Interviewer: The target is a bacterial methylated-DNA--protein-cysteine methyltransferase: MTHTFIDSPIGTLTLVRNDAGLSGLFMPEHKPAPDEAIFGARKHAAFADAIEQFGEYWAGERTDFDLPLAPAGTAFQLRVWSALRTIPHGQTRTYGWIAEQIGQPTAVRAVGLANGRNPLSIVVPCHRVVGASGALTGYAGGVERKRFLLDHEAGAALDLSGSADSGTAGRRGAERSGAAGLDSVA

The starting nanobody, numbered sequentially along its chain, is: EVQLVESGGGLVQPGGSLRLSCAASGFTLRFATNAWYRQAPGKGRELVAGINVLGSTDYADSVKGRFTISRDNAKNTLYLQMNSLRPEDTAVYYCAASKFRSYFEESSFDEWGQGTLVTVSS

The two are predicted to dock like this:
């Protein structure tokens, strides 16, 4: 087990890995707070790929992470987290949708609990799951960070899709599709 | 091309007010940590005010209660409202941004404007 800290626009992130891959990614004031006993020694160099990919993600240049992941959880949690990884960058899905994807359509509340226990914030995109009304609920890093991540991804997705369009990223800046470009599938 | 362009500087009497603007192009200020810095003649650059992506702000002690940082996401513009100006506020004011960090330390900022001069003089 090794760990490091990386800067981000939403605060300092804590990354934890083992021999199989990333096992933890935690935000400032993460709830529940991670057990620091799982962090191991600090080894910044062991996270070079993650550091590079997060830099690209914050720059709006990366939509998918290509990192080995080793989350620990129950079989149910692992199914939920695997389903989360199928939600495209810049889109959202409901908790009910996730329940259907894992074959347990009545387990919506349990899906929400599992989503909140995601050990790998951002790279396993629990921030992309919203309530049926679009409500932002249940995020370990807080609702403000969840809103930022969704808006960031929506803005980046619009910029990438409109790369041939000369400069309309500021298409009446107030109408930036960050909020409006979020897709929700019920 | 990434640019930060400050405006609104000028000559003002003590006790007066000014509003500085910083128009960003080539990136979105909402997704970055933003700050105003200033540099008086013969002095180092110092933080005036900062605002992060979560809306949290910080101010230098010398400007608290007189200056307000804000961001208009629709216009992609950062503002500094400066009230009750004093001669010691005379400086070149710089807009700064970072897409990668949340701290307001000078080394945290990747993008800087050219500055706008504020002179407070009777």
């Amino acid at each position: 087990m090794t760990h490091t800290f990386i800067d981000s626009p939403i605060g300092t992130l804590t990354l934890v890995r083992n021999d199989a891959g990333l096992s933890g990614l935690f935000m400032p004031e993460h709830k529940p707070a991670p057990d620091e006993a799982i962090f191991g020694a600090r080894k910044h160099a062991a996270f070079a790929d993650a550091i590079e990919q997060f830099g690209e993600y914050w720059a709006g240049e990366r939509t998918d992470f290509d990192l080995p992941l080793a989350p620990a959880g129950t079989a149910f949690q692992l199914r939920v987290w695997s389903a989360l990884r199928t939600i495209p960058h810049g889109q959202t899905r409901t908790y009910g949708w996730i329940a259907e994807q894992i074959g347990q359509p009545t387990a919506v509340r349990a899906v929400g609990l599992a989503n909140g226990r995601n050990p790998l914030s951002i790279v396993v995109p629990c921030h992309r799951v919203v309530g049926a009304s679009g409500a932002l609920t249940g995020y370990a890093g807080g609702v403000e960070r969840k809103r930022f991540l969704l808006d960031h991804e929506a803005g980046a997705a619009l910029d990438l899709s409109g790369s041939a369009d000369s400069g309309t990223a500021g298409r009446r800046g107030a109408e930036r599709s960050g909020a409006a470009g979020l897709d929700s599938v019920a | 091309e990434v640019q930060l362009v400050e405006s609104g500087g000028g000559l003002v009497q003590p006790g007066g007010s000014l509003r500085l603007s910083c128009a960003a192009s080539g990136f979105t200020l909402r997704f970055a940590t933003n700050a105003w810095y200033r540099q008086a003649p013969g002095k180092g650059r110092e933080l005036v005010a900062g605002i992060n992506v979560l809306g949290s702000t910080d101010y230098a002690d010398s400007v608290k209660g007189r200056f307000t940082i804000s961001r208009d996401n629709a216009k992609n513009t950062l503002y500094l409202q400066m009230n009750s100006l004093r001669p010691e506020d005379t400086a070149v004011y710089y807009c700064a941004a970072s897409k990668f960090r949340s701290y307001f330390e000078e080394s945290s900022f990747d993008e800087w404007g050219q500055g706008t001069l504020v002179t407070v003089s009777s």

Designer: All structures and outcomes here are computed predictions, and none is confirmed by experiment.

Interviewer: What do Val53Tyr in the binder's CDR2 and Phe100His in CDR3 do together?

Designer: The design comes out far behind in the prediction. In the parent, Val53 rests against target Pro9, Ile10 and Phe148, and Phe100 against target Trp58 and Ala59. The variant cannot be placed reliably, and neither substitution can be blamed alone.

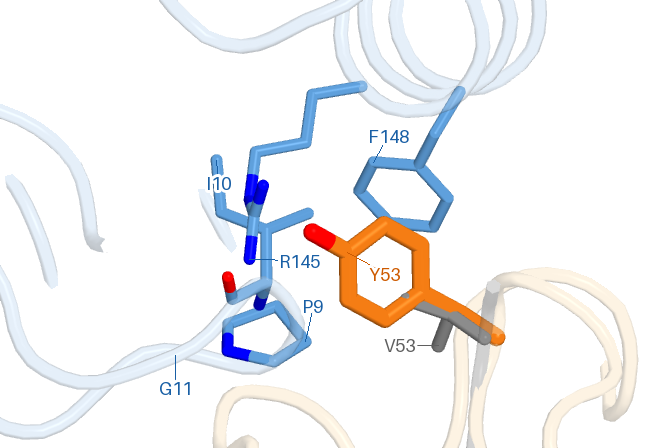
Val53Tyr is laid onto the parent's pose near target Pro9, Ile10 and Phe148, with the old side chain gray, the new one orange and target residues blue. The close-ups each come from a single predicted structure, whose polar contacts are dashed; the description keeps to bonds found in a majority of the models.

Interviewer: What about Arg101Thr in CDR3?

Designer: It is expected to be a much stronger binder and becomes the parent. Arginine's salt bridge with target Asp7 gives way to a hydrogen bond, the pose shifts, and binder Phe100 loses its backbone hydrogen bond with target Ser8. A short hydroxyl side chain may fit this loop better than a long charged one.

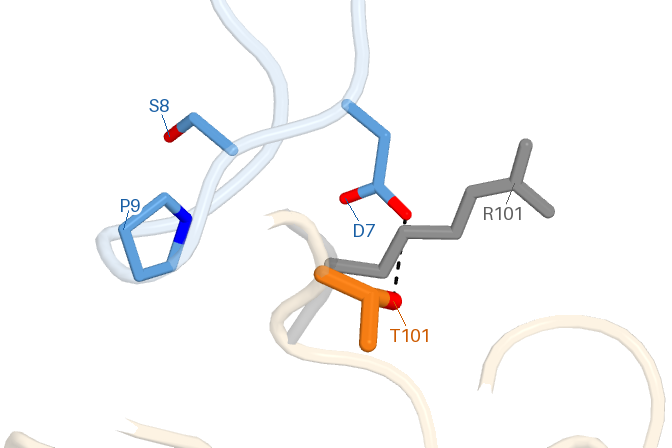
Arg101Thr is shown with target Asp7, Ser8 and Pro9.

Interviewer: And Arg30Tyr in CDR1?

Designer: That falls far behind in the prediction, with no dependable pose. Arg30 forms a salt bridge with target Asp151, which an uncharged ring presumably cannot replace.

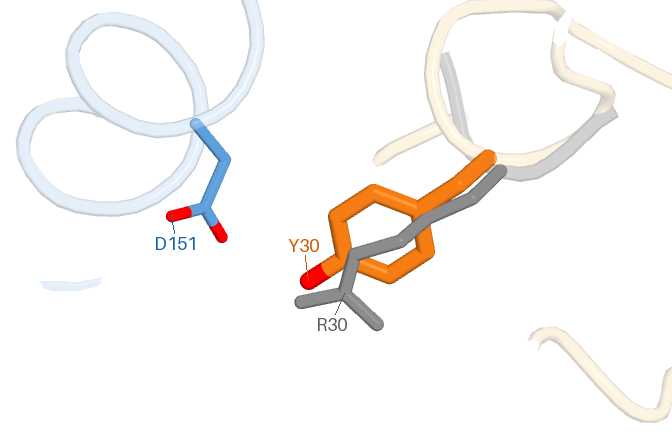
Arg30Tyr is laid onto the parent's pose beside target Asp151.

Interviewer: How does the neighbouring Phe31Tyr fare?

Designer: A weaker binder is expected. Tyrosine keeps the ring's contacts with target Phe148, Asp151 and His152 and adds a hydrogen bond to the Asp151 backbone. The pose shifts, but the contacts alone don't explain the loss.

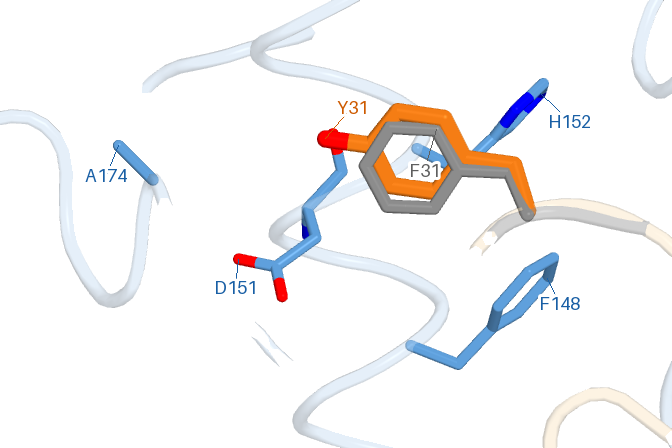
Phe31Tyr is shown in the new pose with target Phe148, Asp151 and His152.

Interviewer: What happens with Asn34Ser, also in CDR1?

Designer: It comes out ahead in the prediction and is carried forward. Neither residue steadily touches the target. The pose shifts and binder Ser102 gains a hydrogen bond to target Asp7, so the benefit may be indirect.

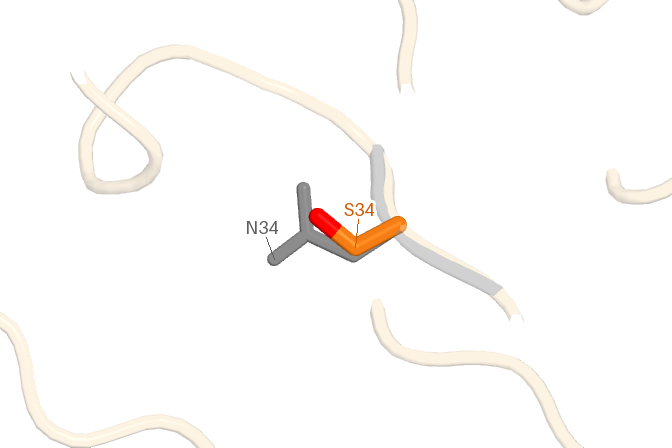
Asn34Ser is shown in the new pose, with no target residue close enough to draw.

Interviewer: And Lys99Tyr in CDR3?

Designer: The prediction puts it far behind. Lys99 lies against target Ala59 and hydrogen bonds to its backbone, while the variant has no reliable placement. A rigid ring may not fit where the flexible lysine does.

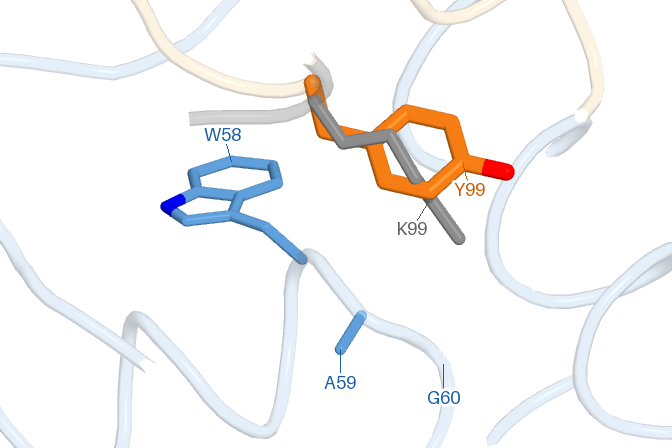
Lys99Tyr is laid onto the parent's pose near target Trp58, Ala59 and Gly60.

Interviewer: What does Asp58Leu in CDR2 do?

Designer: It is expected to bind much more weakly. Binder Asp58 has no steady target contact, yet the variant adopts a different pose, with leucine just grazing target Asp19. Aspartate may support the binding arrangement indirectly.

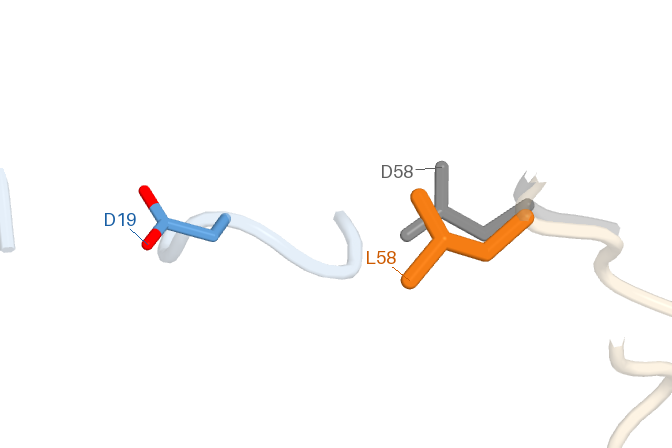
Asp58Leu is shown in the new pose with target Asp19.

Interviewer: How about Thr28Arg in CDR1 with Tyr103Arg in CDR3?

Designer: The pair comes out ahead in the prediction, and both enter the parent. Position 28 makes no steady contact either way. Tyr103 touches target Asp7 and Leu182 and hydrogen bonds to Thr12, whereas Arg103 keeps only the Asp7 contact. As the pose shifts, binder Ser102 loses a hydrogen bond to target Asp7 and settles against Pro9. Positive charge near that aspartate may help, but the credit cannot be divided.

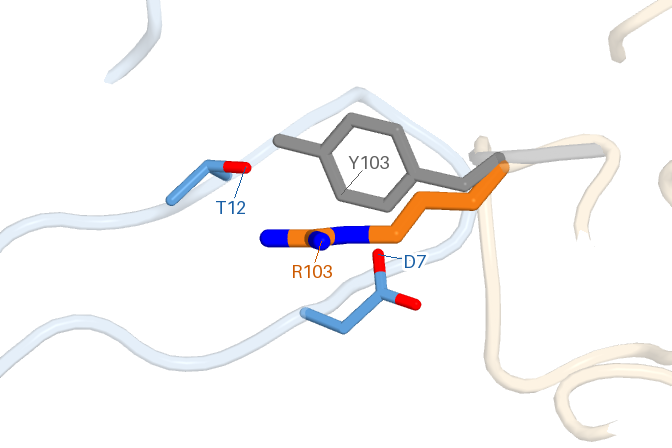
Tyr103Arg is shown in the new pose with target Asp7 and Thr12.

Interviewer: What does Arg30Ser do in the binder?

Designer: It trails the parent in the prediction. The salt bridge with target Asp151 disappears, and serine only brushes target Phe148. With tyrosine also losing here, the charge pair probably matters.

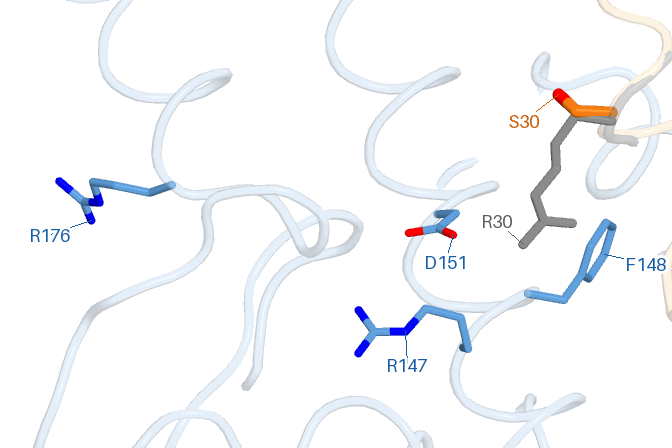
Arg30Ser is shown with target Arg147, Phe148 and Asp151.

Interviewer: And Phe27Trp in CDR1 with Ser102Lys in CDR3?

Designer: A much weaker binder is expected, and its pose is uncertain. Phe27 has no steady target contact, but Ser102 hydrogen bonds with target Asp7 and the Ser8 backbone and sits against Pro9. Lysine could crowd that close fit, though the tryptophan may also contribute.

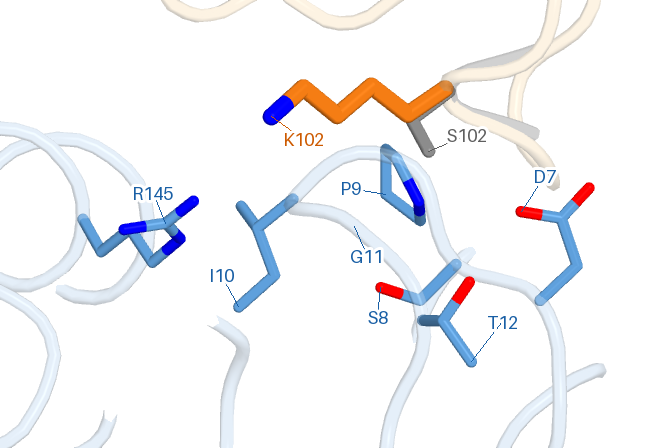
Ser102Lys is laid onto the parent's pose near target Asp7, Ser8 and Pro9.

Interviewer: How does Thr101Asn in CDR3 compare?

Designer: It comes out behind in the prediction. Asparagine touches target Asp7 without threonine's hydrogen bond. The pose shifts, binder Ser102 loses hydrogen bonds to target Asp7 and Ser8, and binder Arg103 loses its Asp7 contact.

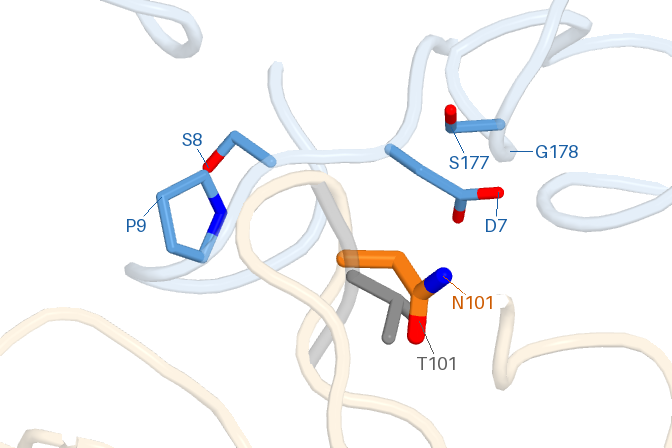
Thr101Asn is shown in the new pose with target Asp7, Ser8 and Pro9.

Interviewer: And Thr101Gln?

Designer: This too is expected to bind more weakly. Glutamine touches target Asp7 without a hydrogen bond. Binder Ser102 gains one to the target Gly11 backbone, but it and Arg103 lose contacts with Asp7. Threonine's compact hydroxyl seems to support this network better than either amide.

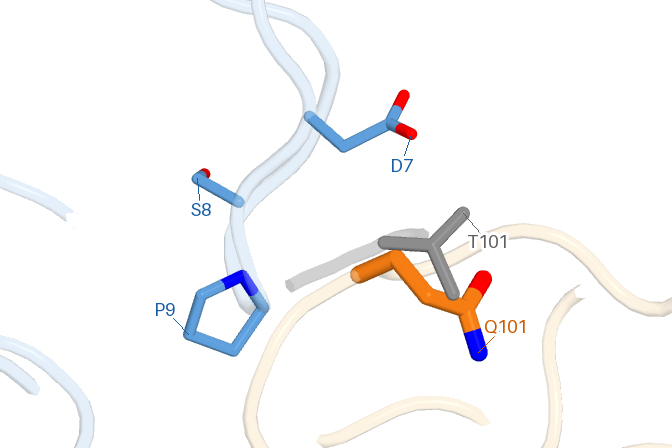
Thr101Gln is shown with target Asp7, Ser8 and Pro9.

Interviewer: What about Lys99Phe in the same loop?

Designer: It lands far behind in the prediction. In this parent Lys99 only grazes target Pro9, Trp58 and Ala59. Phenylalanine grazes the first two, and binder Phe31 gains a contact with target Arg172. Such small differences don't explain so large a drop.

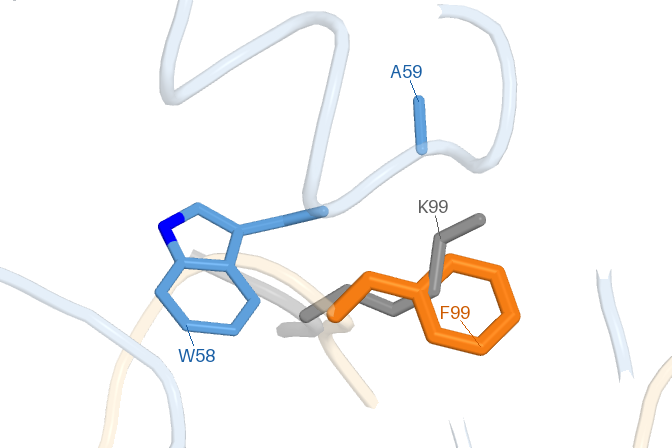
Lys99Phe is shown with target Trp58 and Ala59.

Interviewer: What do Arg28Ala and Phe31Gly do together in CDR1?

Designer: Predicted binding weakens. Position 28 still has no steady contact. Glycine gives up the ring's packing against target Phe148, Asp151 and His152, retaining only a faint touch on Phe148. The pose shifts, and binder Arg30 loses its salt bridge. The missing ring is the likelier cause, though it isn't isolated.

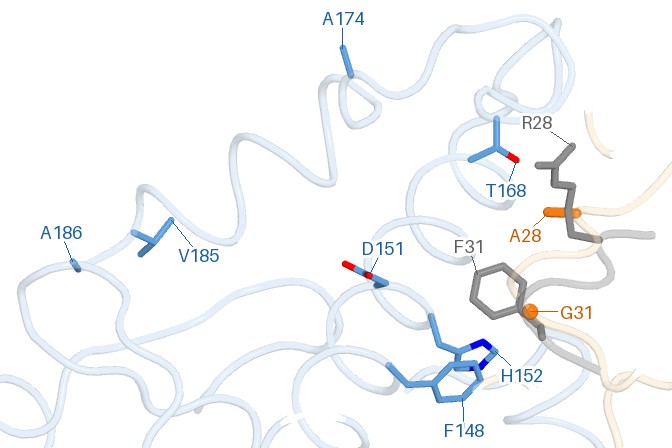
Phe31Gly and Arg28Ala are shown with target Phe148, Asp151 and His152.

Interviewer: And Val53Tyr alone in CDR2?

Designer: It comes out far behind in the prediction, without a trustworthy pose. Valine nestles against target Pro9 and Phe148, where tyrosine is probably too large. The substitution is therefore costly even without Phe100His.

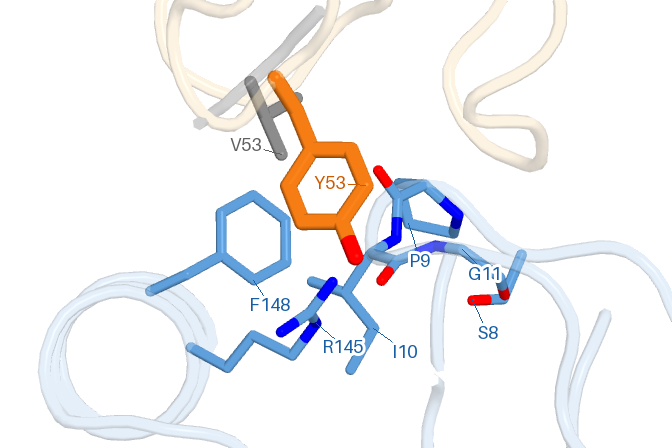
Val53Tyr is laid onto the parent's pose near target Pro9, Ile10 and Phe148.

Interviewer: How about Lys99Trp with Phe100Ser in CDR3?

Designer: The design is expected to be a far weaker binder and cannot be placed with confidence. It removes the ring lying against target Trp58 and Ala59 and adds bulk where lysine makes only light contact. Either could be responsible.

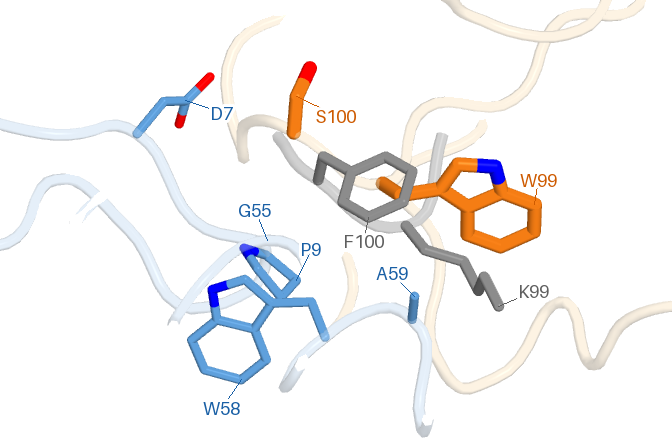
Phe100Ser and Lys99Trp are laid onto the parent's pose near target Gly55, Trp58 and Ala59.

Interviewer: What does Phe100Lys do there?

Designer: The prediction places it far behind. Lysine contacts target Gly55 instead of Trp58 and Ala59. Binder Ser102 gains a hydrogen bond to target Asp7, which apparently cannot offset the lost hydrophobic packing.

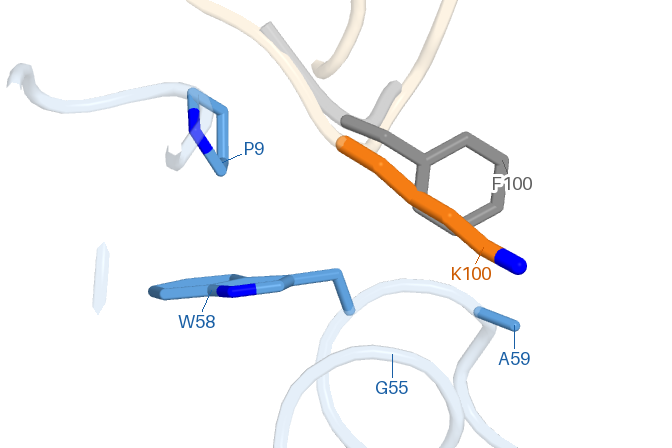
Phe100Lys is shown with target Gly55, Trp58 and Ala59.

Interviewer: Which design is best overall?

Designer: The one carrying Thr28Arg, Asn34Ser, Arg101Thr and Tyr103Arg, which comes out far ahead of the start and has a confidently predicted interface: EVQLVESGGGLVQPGGSLRLSCAASGFRLRFATSAWYRQAPGKGRELVAGINVLGSTDYADSVKGRFTISRDNAKNTLYLQMNSLRPEDTAVYYCAASKFTSRFEESSFDEWGQGTLVTVSS

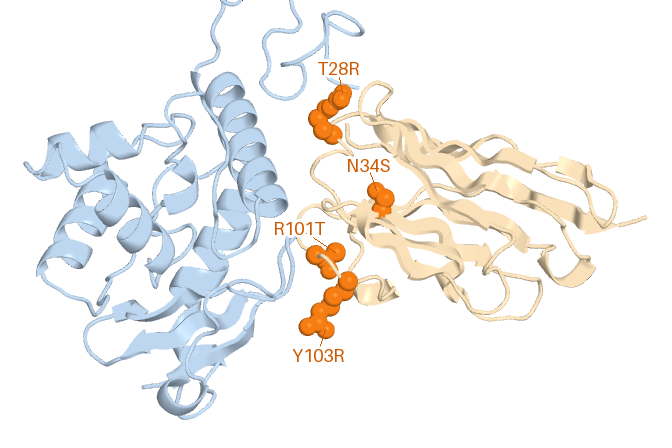
The whole final complex shows the target in pale blue and the binder in pale orange, with side chains that differ from the start as orange spheres.

Interviewer: What does this target want from a binder?

Designer: At the target's Asp7 to Pro9 loop, the predictions favor small hydrogen-bonding residues, binder Thr101 and Ser102, with Arg103 alongside. Against the target's helices they favor hydrophobic packing: binder Phe100 on Trp58 and Ala59, binder Phe31 on Phe148 and His152, and a compact Val53 linking target Phe148 and Pro9. Binder Arg30 supplies a positive charge for target Asp151. Binder Leu54 touches target Glu144 and Arg145, but no alternative is compared. Outside the direct contacts, the binder does better with serine at 34 and aspartate at 58.

The predictions disfavor aromatic rings at binder position 99, tyrosine at 30, 31 or 53, lysine at 100, and arginine or an amide at 101. An extra hydrogen bond or salt bridge is not enough to put a design ahead; the side chain's size and shape also appear to matter.